Target, an Lpp-LpqN domain-containing protein from Streptomycetaceae: MSTDEIRAIELLSRVSYGRVATSMRAMPFVAPARHIVSDGRVLLRMHRGLGYHRACNGSVVAYGADNFNSGSEHLWSVQFTGTAEIVEPTEEELAAFGPEPEAVDDEAFTPVFMRIEPQFVTVHALDYASETPGTRTAPPSVRRHLHHVA

Starting binder, an 88-residue minibinder: GEKLSDEEVRARAQEILNRLSEAQSKGDLEKIGELKKEMEDLASRAKDPKLAKLILDMFHANVLEWFVTFGPLFGLHLGDFSPFLSFF

Here is the predicted structure of the unmutated complex.
Amino acid sequence: MSTDEIRAIELLSRVSYGRVATSMRAMPFVAPARHIVSDGRVLLRMHRGLGYHRACNGSVVAYGADNFNSGSEHLWSVQFTGTAEIVEPTEEELAAFGPEPEAVDDEAFTPVFMRIEPQFVTVHALDYASETPGTRTAPPSVRRHLHHVA
Amino acid sequence: GEKLSDEEVRARAQEILNRLSEAQSKGDLEKIGELKKEMEDLASRAKDPKLAKLILDMFHANVLEWFVTFGPLFGLHLGDFSPFLSFF
């Protein structure tokens, strides 16, 4: 695993929710998901009742997460692009996801779990200018990695 | 047509995705559109149809997620995304 992938995984582990983006049948979809990291892979928990898992299963997706609402001066966004598939999580992975919501918009929550195999990873950083005089850092750095493993 | 090995297609796709990330850091939709055409051309030169589909799908998903995350930051509107809807 590259240094850039290690950093992206570390950043992803600091937050609990993100967004899955994919295209199916001429329509873009973006949906929220709870995530964990397991064995360098992104695992998602989604509400089955929304049906988004059907669009993602067997498809290439992009999963993004960020700290934009943290109040930090050092903002970041990570994106993991790869093929998603429905999986059954291990007991340890279930525990890592933690409690489930009771409902989503008055519908009882029913989980579905997906795994993303990362094939390209990007980190965008938004560094607000310091008021301290001195060396100004370069614009947000971007880290990219295309997996070659089939 | 001039076909490329899978290894060459993967290497060139990586280079296009790296340049895509750079264009995205600047909000440069014109450059992203140019890279879309480069990826389409590369996909047409792949011997394996599954690899062709993979690299196109990676480009599409990447741009979609980026647009929803960063579009407002760069002052972009949904209409600015319409040239990329042909992927969907």

The site is a surface of target strands and neighbouring loops. It mixes hydrophobic side chains (V30, V60, F68, F120, L126) with polar ones (R19, S77, Q79, Q119). The binder starts with helix 3 lying across the strands and helix 1 beside target F120. All structures and outcomes here come from computational prediction, and none has been measured in a lab.

## Trial 1: N62A and L85A

With N62A in helix 3 and L85A in helix 4, predicted affinity falls. Binder N62 rests against target Q79 and hydrogen-bonds to it, whereas alanine retains only the backbone hydrogen bond. Position 85 has no consistent contact before or after. The missing amide is the likelier cause, though the two substitutions are not separated. The starting design remains the current lead.

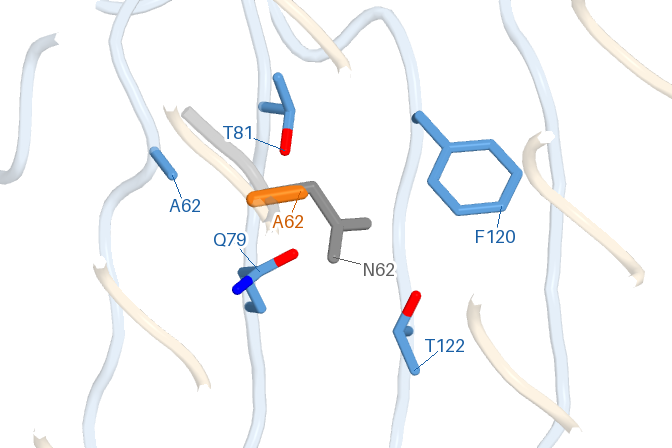
N62A near target A62, Q79, T81, F120 and T122, with the old side chain in gray, the new one in orange and target residues in blue. These views use one predicted model apiece and draw its polar contacts as dashes; the text follows the consensus of the predictions, so the two can differ.

## Trial 2: L17R

L17R, in helix 1, sharply reduces predicted binding. The leucine lies against target F120, and with arginine the model cannot place the binder reliably, so there are no new contacts to interpret. A long, charged side chain is plausibly a poor substitute for a hydrophobic one beside this ring. L17 stays.

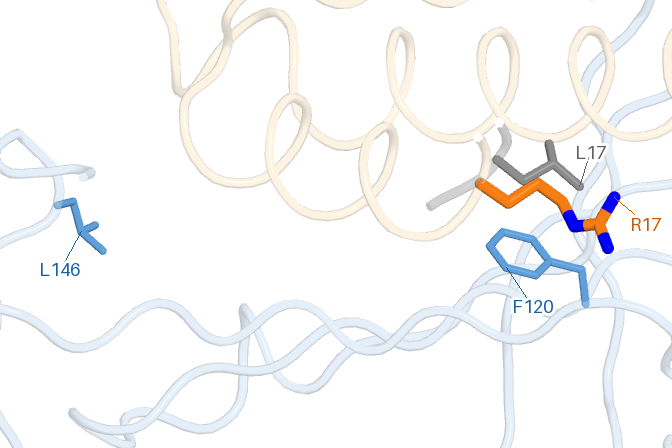
L17R with target F120 and L146.

## Trial 3: L54F and F70W

L54F and F70W go into helix 3 together, and the modelled interface improves. Binder L54 only grazes target V60 and Q119, while phenylalanine sits firmly against both. At position 70, tryptophan keeps the contacts with target F68, S77, H124 and L126 and adds a hydrogen bond to S77, something its indole NH allows and a phenyl ring does not. Either larger ring could account for the gain, and both enter the current lead.

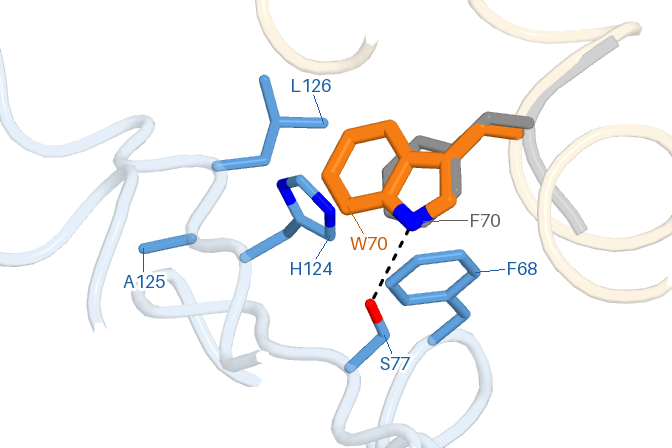
F70W among target F68, S77, H124, A125 and L126.

## Trial 4: M58A

The helix 3 substitution M58A lowers predicted affinity. Methionine spans target V60, T81, Q119 and F120, but alanine merely brushes the first two. Elsewhere, binder T69 loses its packing against target R19, and new contacts, including a salt bridge from binder D57 to target R25, do not compensate. The patch seems to need the reach of a long, flexible, nonpolar side chain, and M58 is retained.

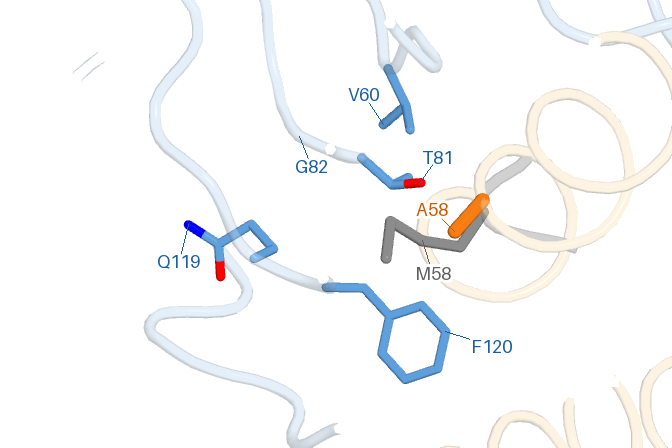
M58A beside target V60, T81, G82, Q119 and F120.

## Trial 5: L73I

After L73I in helix 3, predicted affinity rises. Both isomers touch target F68, and the one addition is distant, between binder Q14 and target F120. Branching closer to the backbone may subtly alter the fit, but the contacts do not really explain the gain. I73 joins the current lead.

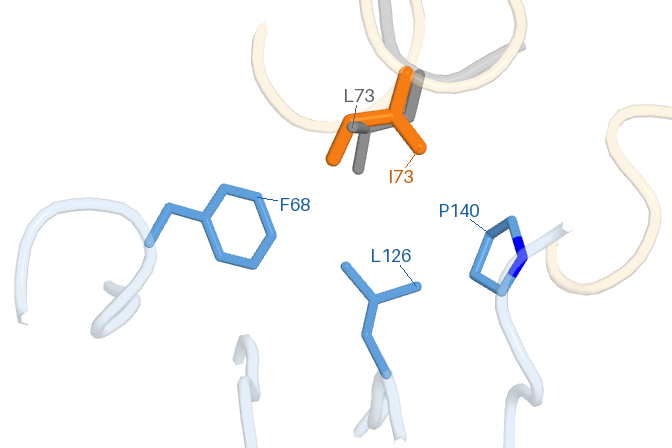
L73I with target F68, L126 and P140.

## Trial 6: E65L

E65L changes the middle of helix 3, and the modelled interface deteriorates. The glutamate forms a salt bridge with target R19 and a hydrogen bond with target Q79. Leucine still finds contacts with target A21, A62, Y63 and Q79, but can make neither polar bond. Binder N62 also loses a hydrogen bond to Q79, and binder T69 loses its bond to R19, although binder W66 gains a backbone bond to Q79. The carboxylate appears to organise a polar network, so E65 stays.

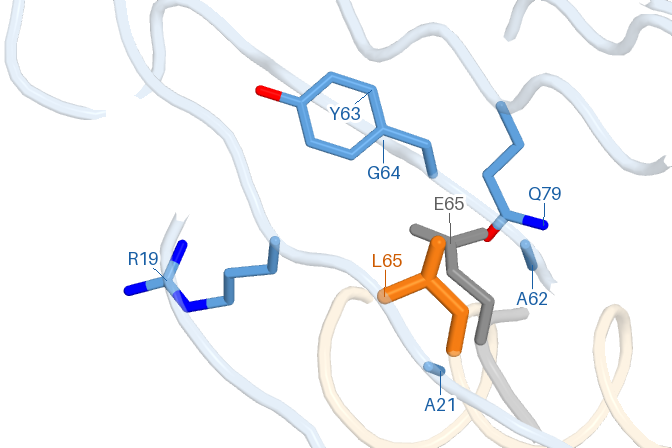
E65L among target R19, A21, A62, Y63, G64 and Q79.

## Trial 7: D57S and I73K

When D57S and I73K are combined in helix 3, predicted binding is reduced. Serine still touches target V60 but lacks the aspartate's hydrogen bond to target S23. Lysine still meets target F68, though it brings a charge to a previously nonpolar contact. The hydrogen bond from binder S21 to target T122 also disappears. Either substitution could be responsible, and neither is kept.

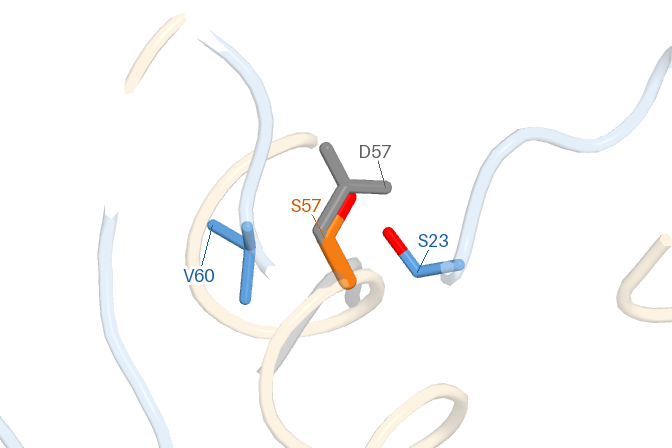
D57S next to target S23 and V60.

## Trial 8: A61E

With A61E in helix 3, predicted affinity falls steeply. The alanine methyl sits against target V61 and A62, and the glutamate variant yields no trustworthy model of the complex. Space is probably tight where the helix meets the strand, and burying a charge there would add to the cost. The current lead keeps A61.

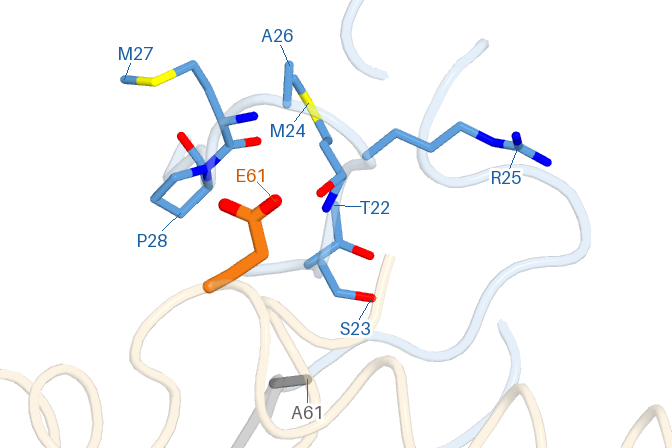
A61E, with the variant overlaid on the earlier design's pose, near target residues T22 through P28.

## Trial 9: L85M

L85M, in helix 4, leaves predicted binding essentially unchanged. Methionine turns a glancing contact with target P28 into a fuller one, yet this brings no clear benefit, perhaps because the position is peripheral. The substitution is not carried forward.

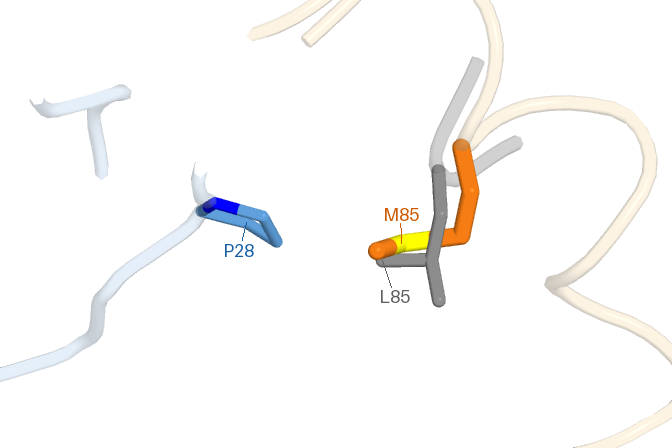
L85M beside target P28.

## Trial 10: L64Q

L64Q in helix 3 lowers predicted affinity. Leucine covers a nonpolar patch made of target A21, P28 and V30. Glutamine gives these up and meets target F29 instead, as binder L85 now does too. An amide of similar size is evidently a poorer match for the patch, and L64 remains.

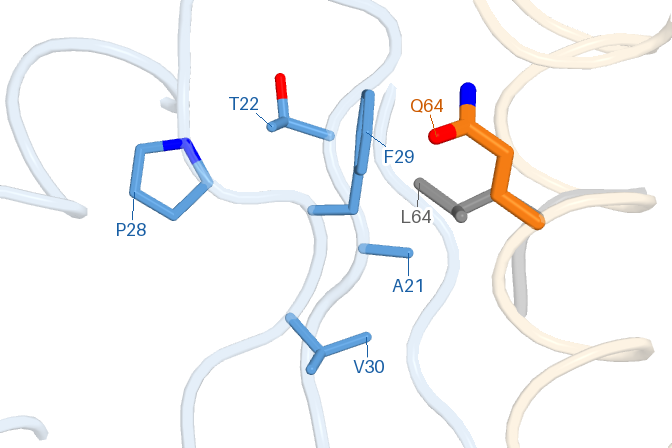
L64Q with target A21, T22, P28, F29 and V30.

## Trial 11: L17A and F88M

L17A in helix 1 is paired with F88M at the binder's C-terminus, and the modelled interface deteriorates. Alanine keeps the contact with target F120 but loses V149. Binder F88 lies against target S23, R25 and P28, whereas methionine only skims A26 and M27. Other binder residues pick up target M24 and R25, while binder S21 loses its hydrogen bond to target T122 and binder A61 parts from target A62. Both substitutions give up hydrophobic contact, so the loss cannot be assigned to one. Both are dropped.

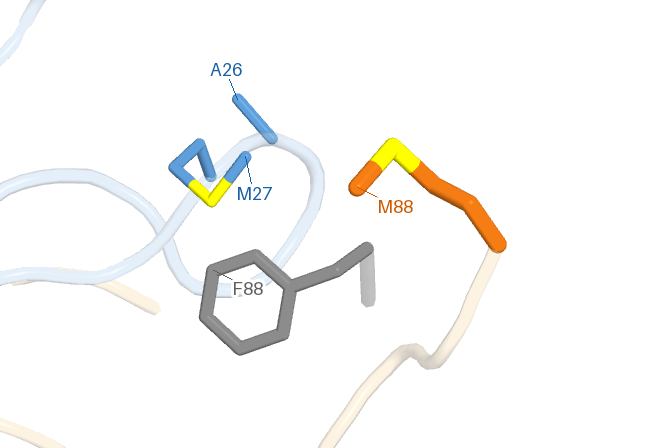
F88M near target A26 and M27, with the old binder superimposed on the new pose.

## Trial 12: F74Y

Following F74Y in helix 3, predicted affinity holds about level. The phenylalanine has no persistent target contact in the current lead, and tyrosine reaches target P139 only faintly. The added hydroxyl finds no hydrogen-bond partner on the target, and F74 stays.

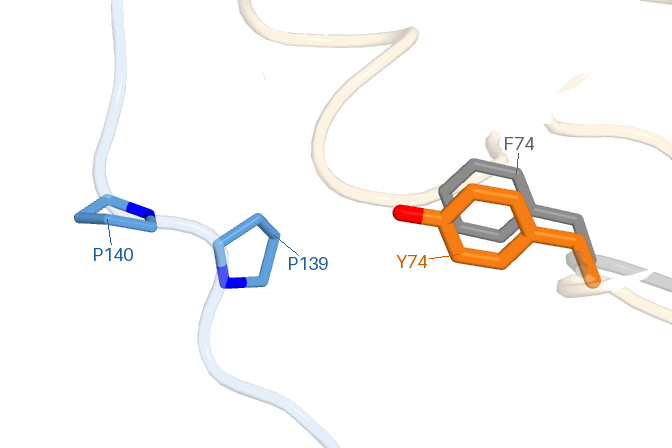
F74Y with target P139 and P140.

## Trial 13: K26V and H60F

With K26V in helix 1 and H60F in helix 3, predicted binding is improved. Valine comes lightly against target R143 and H145, where lysine had no regular contact. Histidine only brushes target S23, but phenylalanine settles against S23, R25 and P28. A nonpolar ring suits proline and the aliphatic part of arginine, which makes H60F the likelier contributor, although it is not tested alone. Both become part of the current lead.

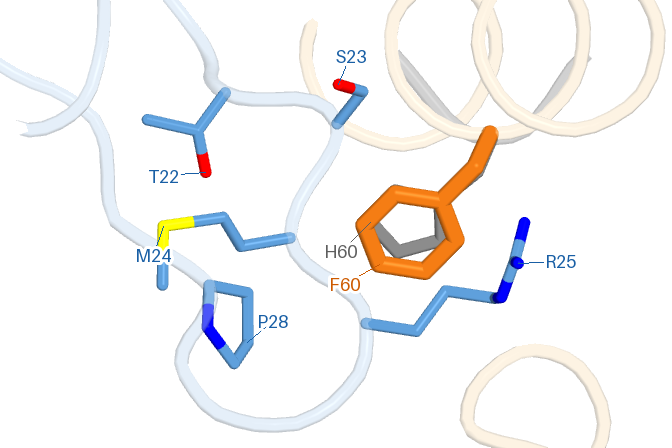
H60F alongside target T22, S23, M24, R25 and P28.

## Trial 14: G27Y and F54Q

G27Y, in the loop after helix 1, comes with F54Q in helix 3, and predicted affinity falls. Tyrosine adds a marginal contact with target L146 where glycine had none. Glutamine hydrogen-bonds to target Q119 but gives up the ring's packing against V60 and Q119. This fits a preference for a large hydrophobic group at 54, though replacing a loop glycine could also strain the binder. Neither substitution is adopted.

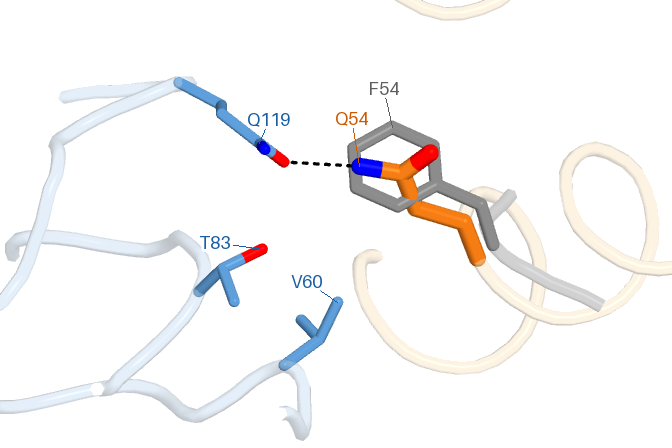
F54Q with target V60, T83 and Q119.

## Trial 15: Q24L

After Q24L in helix 1, the modelled interface deteriorates markedly. Glutamine makes just a slight contact with target H124, and leucine has no stable one. The whole binder shifts, however: its L17 leaves target F120, which binder R10 and A13 now meet, and its M58 leaves target V60 and Q119. These losses may explain the drop, but the contacts do not show why the binder moves. Q24 is retained.

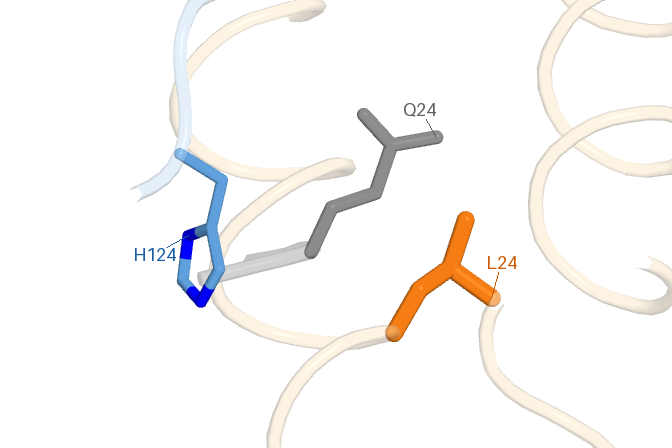
Q24L beside target H124.

## Trial 16: A61L

A61L, in helix 3, reduces predicted binding. Alanine fits against target S23, V61 and A62, while leucine meets T22, V60 and V61. Neighbouring binder F60 loses target S23, though binder F88 gains target M27 and P28. Since both glutamate and leucine do worse than alanine, size appears to matter here even without a charge. A61 stays.

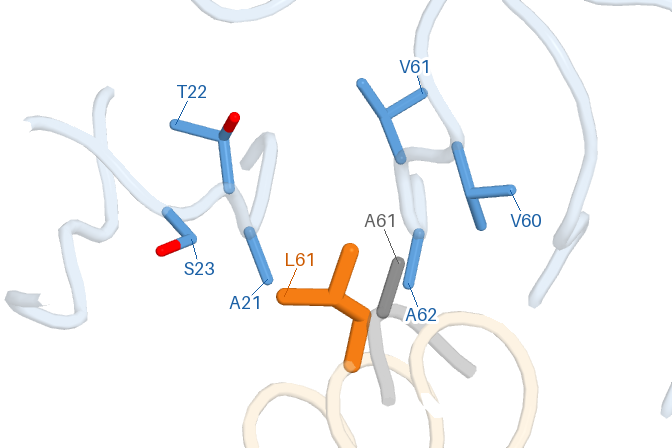
A61L among target A21, T22, S23, V60, V61 and A62.

## Trial 17: N18F and W70V

N18F in helix 1 and W70V in helix 3 together bring a large fall in predicted affinity. Phenylalanine trades a faint contact with target F120 for packing against L146 and H148. Valine retains only light contact with target F68 and S77, losing H124, L126 and the hydrogen bond to S77. Binder I73 picks up target L126, and binder Q14 leaves target F120. Removing the large ring is the probable cause, but N18F may contribute. Both are set aside.

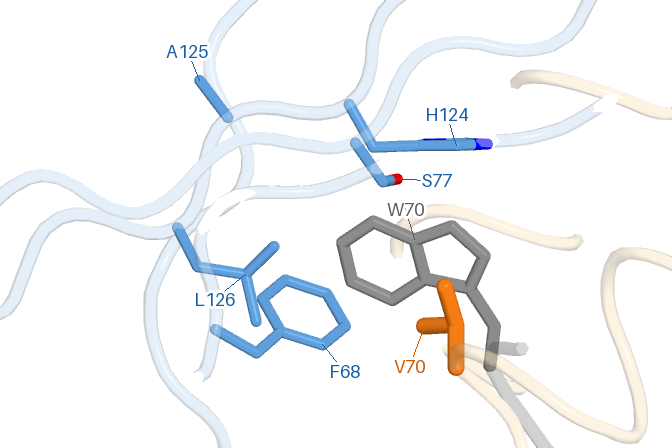
W70V with target F68, S77, H124, A125 and L126.

## The final design

The best design is the one from trial 13, carrying K26V, L54F, H60F, F70W and L73I. Its predicted binding is greatly improved over the start, and its interface is modelled with confidence.

Final binder: GEKLSDEEVRARAQEILNRLSEAQSVGDLEKIGELKKEMEDLASRAKDPKLAKFILDMFFANVLEWFVTWGPIFGLHLGDFSPFLSFF

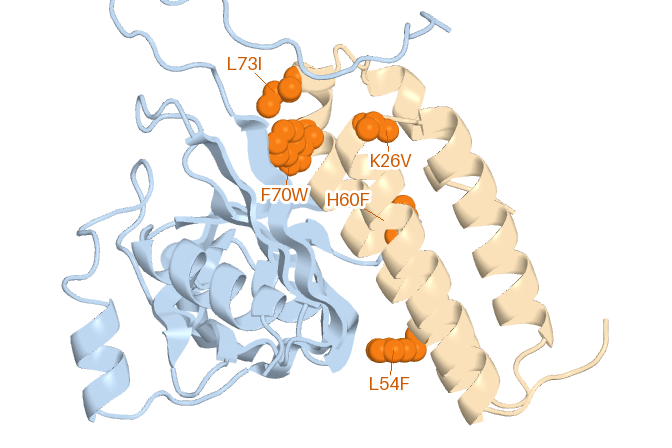
The final complex, with the target in pale blue, the binder in pale orange and side chains that differ from the start as orange spheres.

## What the predictions favor

Binder helix 3 carries most of the interface. At its centre, the predictions favor a small A61 against the target strand, flanked by hydrophobic side chains: a long M58 reaching target V60, T81, Q119 and F120, and L64 over target A21 and V30. They also favor an acidic E65 paired with target R19 and Q79, probably supported by binder N62 and T69.

Around this core, the preferred designs have aromatic rings at binder 54 (against target V60 and Q119), 60 (against target S23, R25 and P28) and 70 (against target F68, S77, H124 and L126), although each was changed only alongside another substitution. Isoleucine does better than leucine at binder 73, beside target F68. In helix 1, the models favor keeping L17 against target F120, along with Q24, whose role is unexplained.

The changes to avoid are bulk or charge at binder 61, arginine at 17, leucine at 24, a short side chain at 58, a polar one at 64 and loss of the carboxylate at 65. The small extra contacts tried at binder 74 and 85 bring no clear predicted gain.